# Nanobody substitutions against a Pseudoalteromonas flagellar biogenesis protein

Target, a flagellar biogenesis protein from Pseudoalteromonas: MDNKTELCIQQLNSQISSLEALTQLLDEELTALSSRNGDGLKDIARQKITFLNTIQKTDKDLSTFPADIFKDPDVVPLTKKVNTLLHKCKNQNEVNAKAAHLANMTVRELKEILIGTPTSTTYTEEGSVVENVGELVKNLKA

Starting nanobody (both chains are numbered sequentially): QVQLVESGGGLVQVGGSLRLSCVVSGSDFSFLDAGWYRQAPGKRREMVADIRPSGSTDYAGSVKGRFTISRDNAKKTSYLQMNNVKPEDTGVYYCRLYRYSDYWGQGTQVTVSS

Backbone model:
Amino acid sequence: MDNKTELCIQQLNSQISSLEALTQLLDEELTALSSRNGDGLKDIARQKITFLNTIQKTDKDLSTFPADIFKDPDVVPLTKKVNTLLHKCKNQNEVNAKAAHLANMTVRELKEILIGTPTSTTYTEEGSVVENVGELVKNLKA
Amino acid sequence: QVQLVESGGGLVQVGGSLRLSCVVSGSDFSFLDAGWYRQAPGKRREMVADIRPSGSTDYAGSVKGRFTISRDNAKKTSYLQMNNVKPEDTGVYYCRLYRYSDYWGQGTQVTVSS
């Protein structure tokens, strides 16, 4: 196994760990939304930003490897796992966004993690959403 | 089910320009790298350009400075702007989405004539 392949595997394992942590955090977010736990939501929002930044950085690092490396038999199972976790995170985030909308809250969409232009969601102590007002108005009119 | 549909191919004169488009349906386009590959008759398929979700790009040396790749995540579309085309640019051009999954289009013919 050459040095580039070993580094790619290391980055994929790091990405898997970050995505698994984000998945668990999204489950906790749904619970906090259901119970209107404002303190919990504030802490969750802070943690989400941290994981999303880490995931974005790891994704950028992965993009520097030659495309053929991702066909390596030792790499393919890891890329499949990343793909599964990305899909899982996206689905859970959509569920959380609907739950927040019903509770007059806004949840950051997962698709932003790879583009690098995230919209932050901030919760009040009571669990109400504090947001970029301009972004919310644009989404409603779009 | 993921579909990649190339368009914009055809006949172009040497020194001319052509823009290829790849419209994607049924995928998480924003998570994936988008690439353009080409295959001339009797040759192996080769990378032409790619663009990462971040917007960063890479080009084959033979097209650097002449071709520009771009993406529009809202339209789930990648583009290849081909300027100052040469006879060696003749071939079938394929779009690709890759890294966490791997998808290919059916290809579109580009023919450069004098």

All structures and binding changes here are computed predictions, not measurements.

## Mutant 1: p.Phe29Ile/p.Pro53Val/p.Tyr100Gln

The starting nanobody is the template. Its Phe29 (CDR1) has no steady contact, and Pro53 (CDR2) rests on target Leu114. Tyr100 (CDR3) hydrogen-bonds to target Asp59 and lies against Leu62, Val82, Asn83 and Leu86.

For this binder, the substitutions are predicted to hinder binding severely. No reliable pose emerges, and the template stays. Losing an aromatic ring from a largely nonpolar patch is a plausible cause, though the three changes cannot be separated.

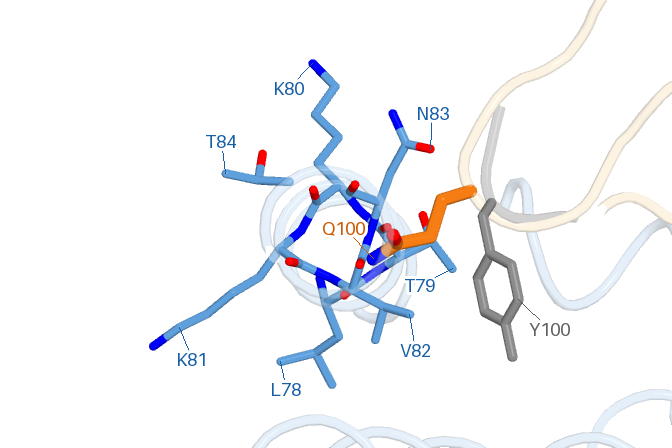
p.Tyr100Gln overlaid on the template pose near target Thr79, Val82 and Asn83, with the old side chain gray, the new one orange and target residues blue. In every panel, a dashed line is a polar contact in that particular model; the discussion ignores those that don't recur across predictions.

## Mutant 2: p.Asp28Leu/p.Arg52Ser

Asp28 (CDR1) grazes target His87 and Lys90, while Arg52 (CDR2) leans on target Ser63.

The predicted binding outlook is strongly negative, so neither substitution is kept. The complex is too uncertain to assign contacts. Serine may lack the reach needed at 52, or leucine may suit its polar surroundings poorly.

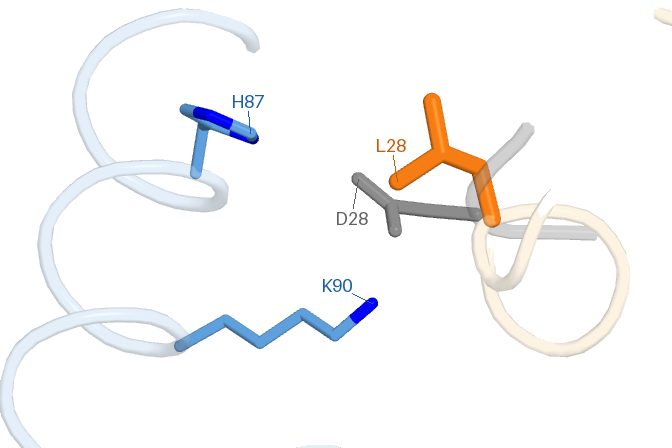
p.Asp28Leu overlaid on the template pose beside target His87 and Lys90.

## Mutant 3: p.Tyr98Gln/p.Arg99Leu/p.Tyr100Phe

In CDR3, Tyr98 touches target Ala67. Arg99 forms a salt bridge with target Asp59 and lies along Leu62, Ser63 and Phe70, while Tyr100 also bonds to Asp59.

For binding to the target, this set is predicted to be very harmful, and it is dropped. The nanobody finds no dependable position. Neither Leu99 nor Phe100 has a side chain able to bond to the Asp59 carboxylate, which may explain the loss.

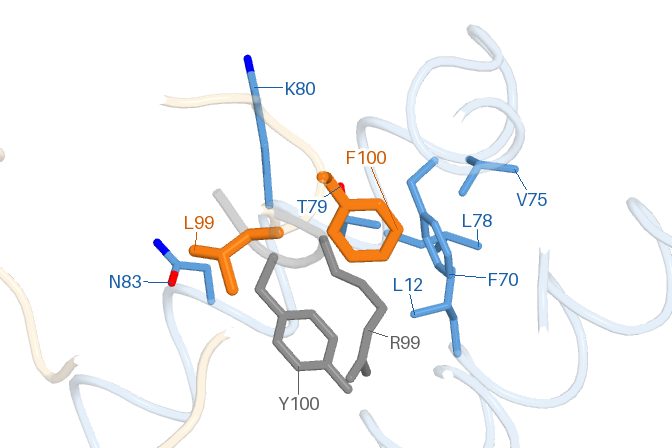
p.Tyr100Phe and p.Arg99Leu overlaid on the template pose near target Leu12, Phe70, Thr79 and Asn83.

## Mutant 4: p.Ser30Glu/p.Leu32Phe/p.Pro53Ile

Ser30 (CDR1) brushes target Leu114, which Pro53 contacts more fully. Leu32 (CDR1) has no consistent partner.

If these substitutions are introduced, binding is expected to weaken sharply. No credible pose results, and the template is unchanged. The few original contacts do not explain so large an effect.

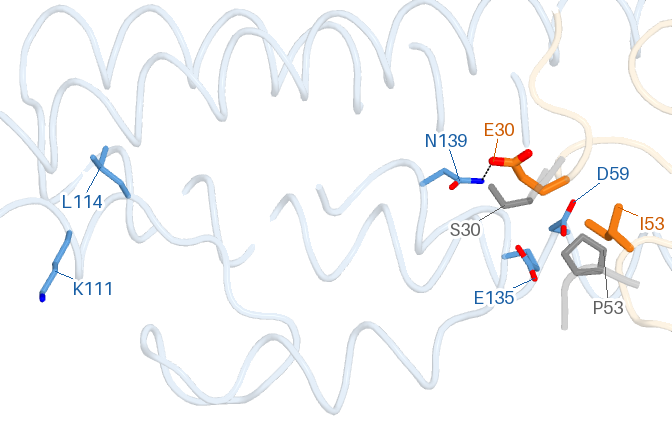
p.Ser30Glu and p.Pro53Ile with target Asp59, Lys111, Leu114, Glu135 and Asn139.

## Mutant 5: p.Asp28His/p.Arg99Tyr/p.Asp102Gly

Asp28 lies at the edge of target His87 and Lys90, Arg99 pairs with target Asp59, and Asp102 (CDR3) just reaches target Lys71.

For this binder, the combination is predicted to hinder binding greatly and is set aside. Its placement is unresolved. Tyrosine keeps bulk at 99 but cannot form a salt bridge, making the lost charge a reasonable suspect.

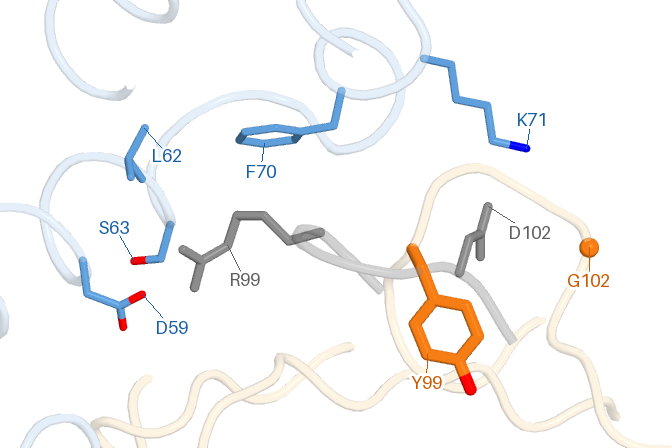
p.Arg99Tyr and p.Asp102Gly overlaid on the template pose near target Asp59, Leu62, Ser63, Phe70 and Lys71.

## Mutant 6: p.Asp28Asn/p.Pro53Val/p.Ser101Gly

Asp28 skims target His87 and Lys90, Pro53 sits against target Leu114, and Ser101 (CDR3) hydrogen-bonds to target Asn83.

The computed binding outlook is positive, and this mutant becomes the template. Asn28 remains marginal and Val53 has no steady contact, but the pose shifts, and Gly101 hydrogen-bonds through its backbone to target Thr79, including that residue's backbone.

Binder Arg52 trades packing on target Ser63 for a hydrogen bond to the Phe65 backbone. Binder Arg96 bonds to the target Ala67 backbone and loses an unfavorable like-charge approach to Lys71, while binder Tyr98 gains target Phe70. Glycine may let CDR3 settle closer to the helix, although no substitution is isolated.

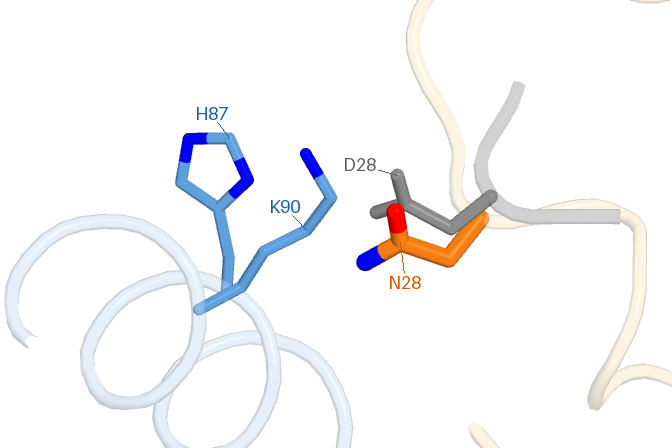
p.Asp28Asn beside target His87 and Lys90.

## Mutant 7: p.Val53Trp

Val53, in CDR2 of the new template, makes no lasting contact with the target.

For binding to the target, tryptophan is predicted to be very harmful, so valine stays. No trustworthy pose remains. The lost contacts cannot account for this, as there are none; the large indole may crowd the interface or reshape the loop.

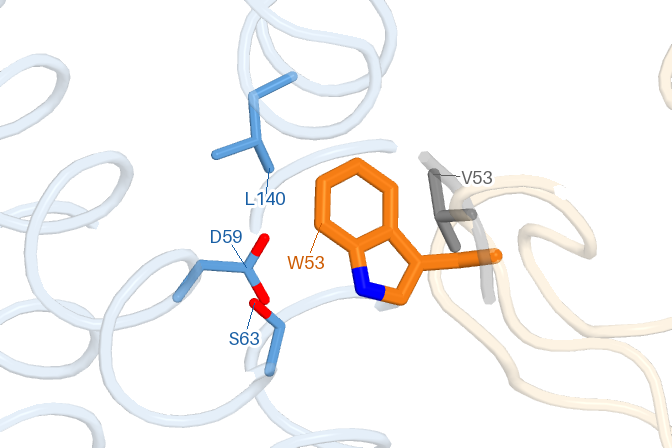
p.Val53Trp with target Asp59, Ser63 and Leu140.

## Mutant 8: p.Ser30Thr/p.Val53Glu

Neither Ser30 nor Val53 steadily touches the target in the template.

If this pair is introduced, binding is predicted to weaken greatly. The docking becomes uncertain, and both are discarded. Contacts offer no explanation, though glutamate is chemically the larger change.

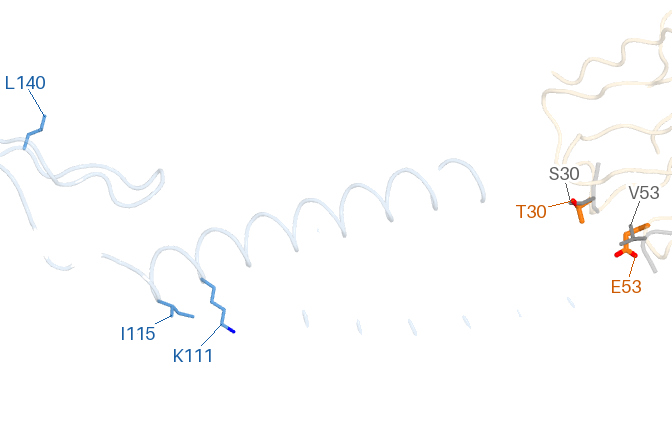
p.Ser30Thr and p.Val53Glu with target Lys111, Ile115 and Leu140.

## Mutant 9: p.Phe31Arg/p.Gly101Trp

Phe31 (CDR1) rests against target Leu86, and the Gly101 backbone bonds to target Thr79.

For this binder, the pair is predicted to hinder binding heavily and is not retained. No convincing complex forms. Arginine would put a charge beside a leucine, and tryptophan would add bulk where the backbones meet; either could be responsible.

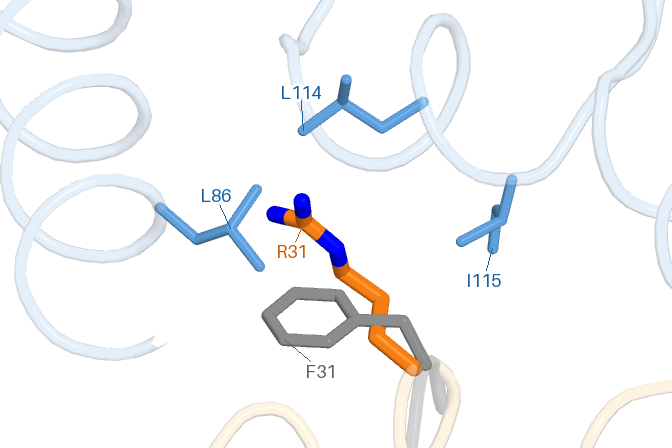
p.Phe31Arg overlaid on the template pose near target Leu86, Leu114 and Ile115.

## Mutant 10: p.Phe31Leu

The Phe31 ring makes a nonpolar contact with target Leu86.

The modelled binding outlook is positive, and Leu31 joins the template. Leucine only grazes Leu86, and binder Tyr100 loses a backbone hydrogen bond to target Asn83, so the contacts do not explain the gain. A smaller nonpolar side chain may simply fit this edge more easily.

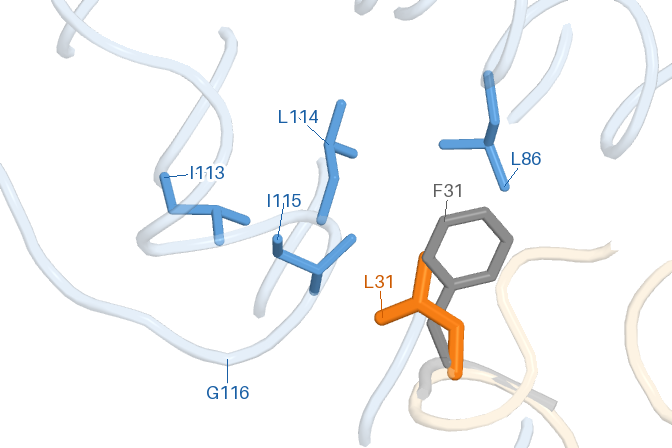
p.Phe31Leu with target Leu86, Ile113, Leu114 and Ile115.

## Mutant 11: p.Ser30Gln/p.Leu31Phe

Ser30 has no regular partner, and Leu31 lightly touches target Leu86.

For binding to the target, the pair is predicted to be harmful, and the template stands. Gln30 reaches target Ile115, while Phe31 lies against Leu86, Leu114 and Ile115. Despite this extra packing, the result agrees with the preference for leucine in mutant 10, although Gln30 may contribute.

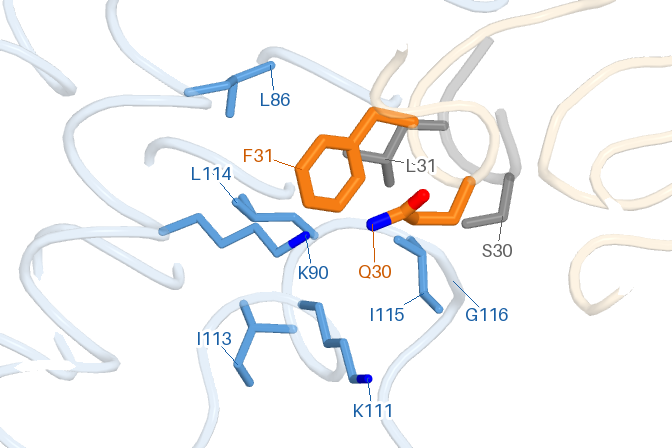
p.Leu31Phe and p.Ser30Gln with target Leu86, Lys90, Leu114 and Ile115.

## Mutant 12: p.Tyr100His

Tyr100 now hydrogen-bonds to target Gln15 and Asp59 and nestles against Asp59, Leu62, Val82, Asn83 and Leu86.

If histidine is introduced, binding is expected to weaken drastically. The pose is no longer well defined, and tyrosine stays. This single substitution shows that the position matters. The shorter, more polar imidazole probably cannot both cover the nonpolar patch and reach the hydroxyl's partners.

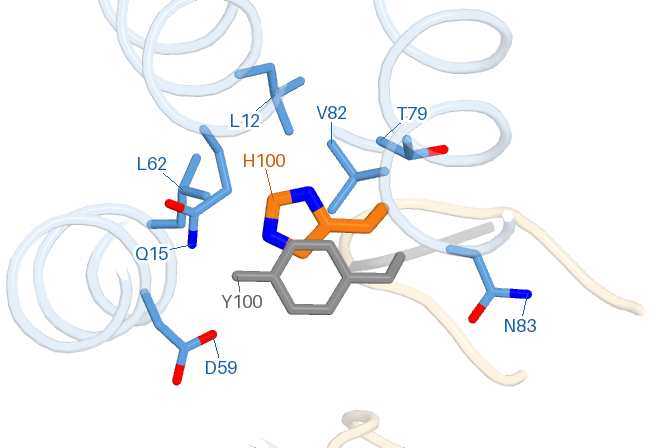
p.Tyr100His overlaid on the template pose near target Gln15, Asp59, Leu62, Val82 and Asn83.

## Mutant 13: p.Arg96Tyr/p.Tyr100Phe

Arg96 (CDR3) hydrogen-bonds to the backbone of target Ala67 and Phe70 and lies against Lys71. Tyr100 bonds to target Gln15 and Asp59.

For this binder, the substitutions are predicted to hinder binding severely, and neither is kept. No stable placement appears. Phenylalanine preserves the ring without its hydroxyl, while Tyr96 lacks a guanidinium to engage backbone carbonyls. Either loss could matter.

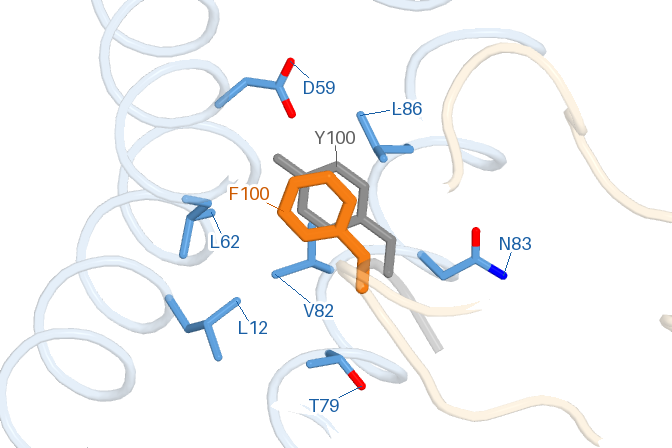
p.Tyr100Phe overlaid on the template pose near target Asp59, Leu62, Val82, Asn83 and Leu86.

## Mutant 14: p.Tyr98Phe/p.Arg99Lys/p.Tyr100Glu

Tyr98 covers target Ala67 and Phe70. Arg99 bonds to the side chain and backbone of target Asp59 and touches Ser63 and Phe70. Tyr100 spans target Asp59 and the nonpolar patch.

The predicted binding outlook is strongly negative, leaving the template as it is. The pose cannot be assigned reliably. Two changes are conservative, so suspicion falls on Glu100, which would bring a negative charge near Asp59 and among nonpolar residues.

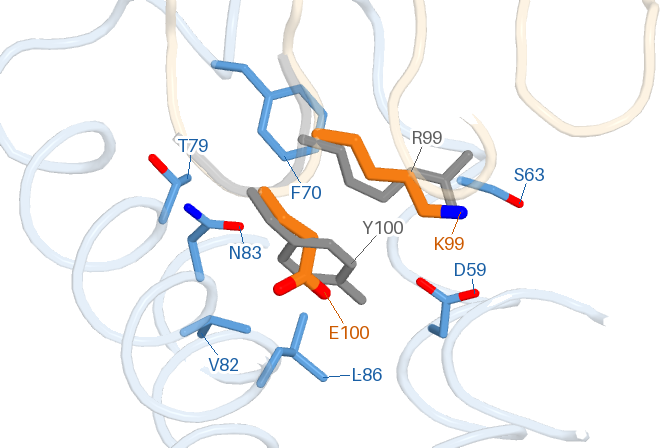
p.Tyr100Glu and p.Arg99Lys overlaid on the template pose near target Asp59, Phe70, Val82 and Leu86.

## Mutant 15: p.Arg52Lys/p.Arg99Lys

Arg52 hydrogen-bonds to the backbone of target Ser63 and Phe65, and Arg99 holds the salt bridge to target Asp59.

For binding to the target, the pair is predicted to be beneficial, and both lysines enter the template. Lys52 keeps the Phe65 backbone bond and rests on Ser63. Lys99 keeps the salt bridge, lies along target Leu62, Ser63 and Phe70, and hydrogen-bonds to Ser63, as binder Asp33 now does too.

The slimmer lysines may fit better around Ser63 while preserving charge, though their shares are unknown. Lys99 is evidently tolerated here, which points to the other substitutions in mutant 14.

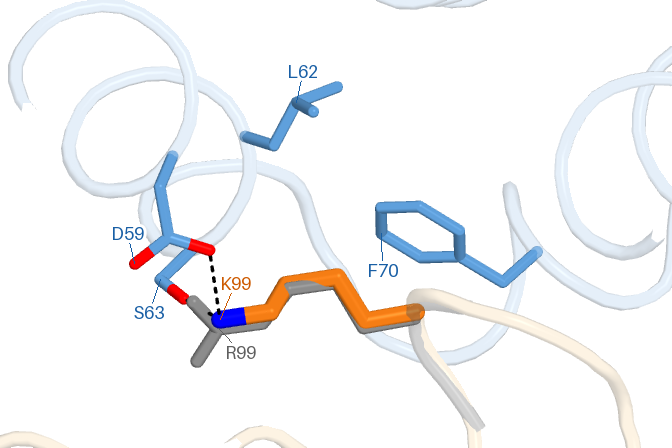
p.Arg99Lys with target Asp59, Leu62, Ser63 and Phe70.

## Mutant 16: p.Lys99Ser/p.Tyr100Trp/p.Asp102Glu

Lys99 and Tyr100 both engage target Asp59, while Asp102 lightly contacts target Phe70, Val76 and Thr79.

If these substitutions are introduced, binding is predicted to weaken greatly, so none is adopted. The nanobody takes a different pose. Trp100 lies among target Leu19, Leu22, Leu52, Ile55, Leu86 and Cys89, Ser99 makes a backbone hydrogen bond with target Lys90, and Glu102 brushes target Lys141. The new hydrophobic packing apparently does not replace the interactions around Asp59.

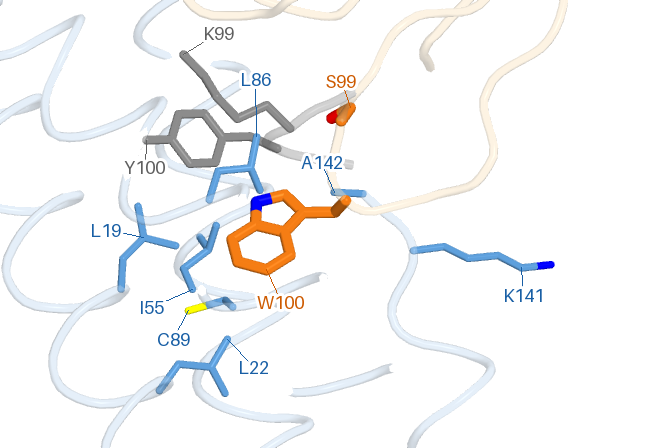
p.Tyr100Trp and p.Lys99Ser, with the old binder overlaid on the new pose, near target Leu19, Leu22, Ile55, Leu86 and Cys89.

## Mutant 17: p.Ser54Thr/p.Lys99Arg/p.Gly101Ser

Ser54 (CDR2) has no steady contact, Lys99 bonds to target Asp59 and Ser63, and Gly101 bonds to target Thr79.

For this binder, the set is predicted to hinder binding strongly and is dropped. No reliable pose is found. Ser101 may obstruct the close backbone approach, but the starting nanobody docks with both Arg99 and Ser101, so Thr54 or the changed context may also matter.

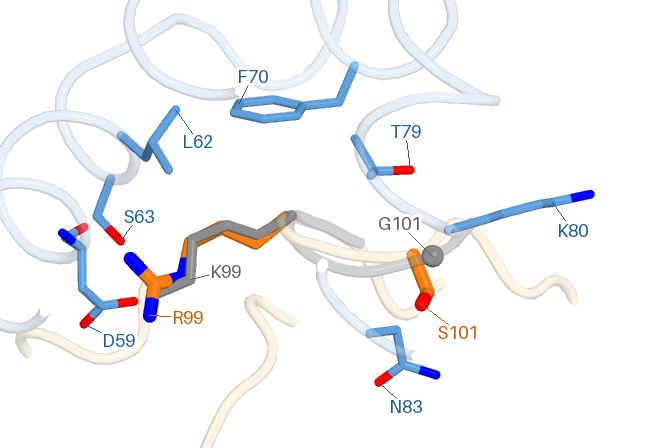
p.Lys99Arg and p.Gly101Ser overlaid on the template pose near target Asp59, Ser63, Thr79 and Asn83.

## The resulting design

Mutant 15 is the best overall, carrying p.Asp28Asn/p.Phe31Leu/p.Arg52Lys/p.Pro53Val/p.Arg99Lys/p.Ser101Gly. It is predicted to bind far better than the starting nanobody, with moderate confidence in the interface.

Final sequence: QVQLVESGGGLVQVGGSLRLSCVVSGSNFSLLDAGWYRQAPGKRREMVADIKVSGSTDYAGSVKGRFTISRDNAKKTSYLQMNNVKPEDTGVYYCRLYKYGDYWGQGTQVTVSS

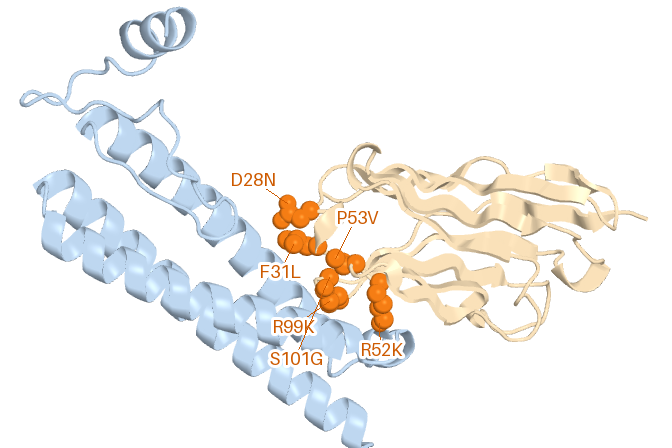
The final complex, with the target pale blue, the binder pale orange and side chains that differ from the start as orange spheres.

## What the target wants

The predictions favor a binder whose CDR3 carries the interface on this mostly helical site. Position 99 suits a long cation, lysine in the best design, paired with target Asp59. Position 100 suits tyrosine, whose ring covers target Leu62, Val82 and Leu86 while its hydroxyl reaches Gln15 and Asp59. Every mutant replacing it fares far worse, though only histidine is tested alone. Glycine at 101 appears to allow backbone bonding to target Thr79.

Around this core, the favored design uses Arg96 and Lys52 to bond to the target backbone at Phe65, Ala67 and Phe70, and Tyr98 to cover Ala67 and Phe70. Binder Asp33 bonds to target Ser63, Tyr103 bonds to target Asn83, and framework Trp104 rests on target Lys71. At binder position 31, leucine is preferred to phenylalanine.

The predictions argue against tryptophan at 53 and, from combined substitutions only, against removing the charge at 99 or enlarging 101. They also give no reason to pursue extra hydrophobic packing at the CDR1 edge or at the cost of the bonds to target Asp59.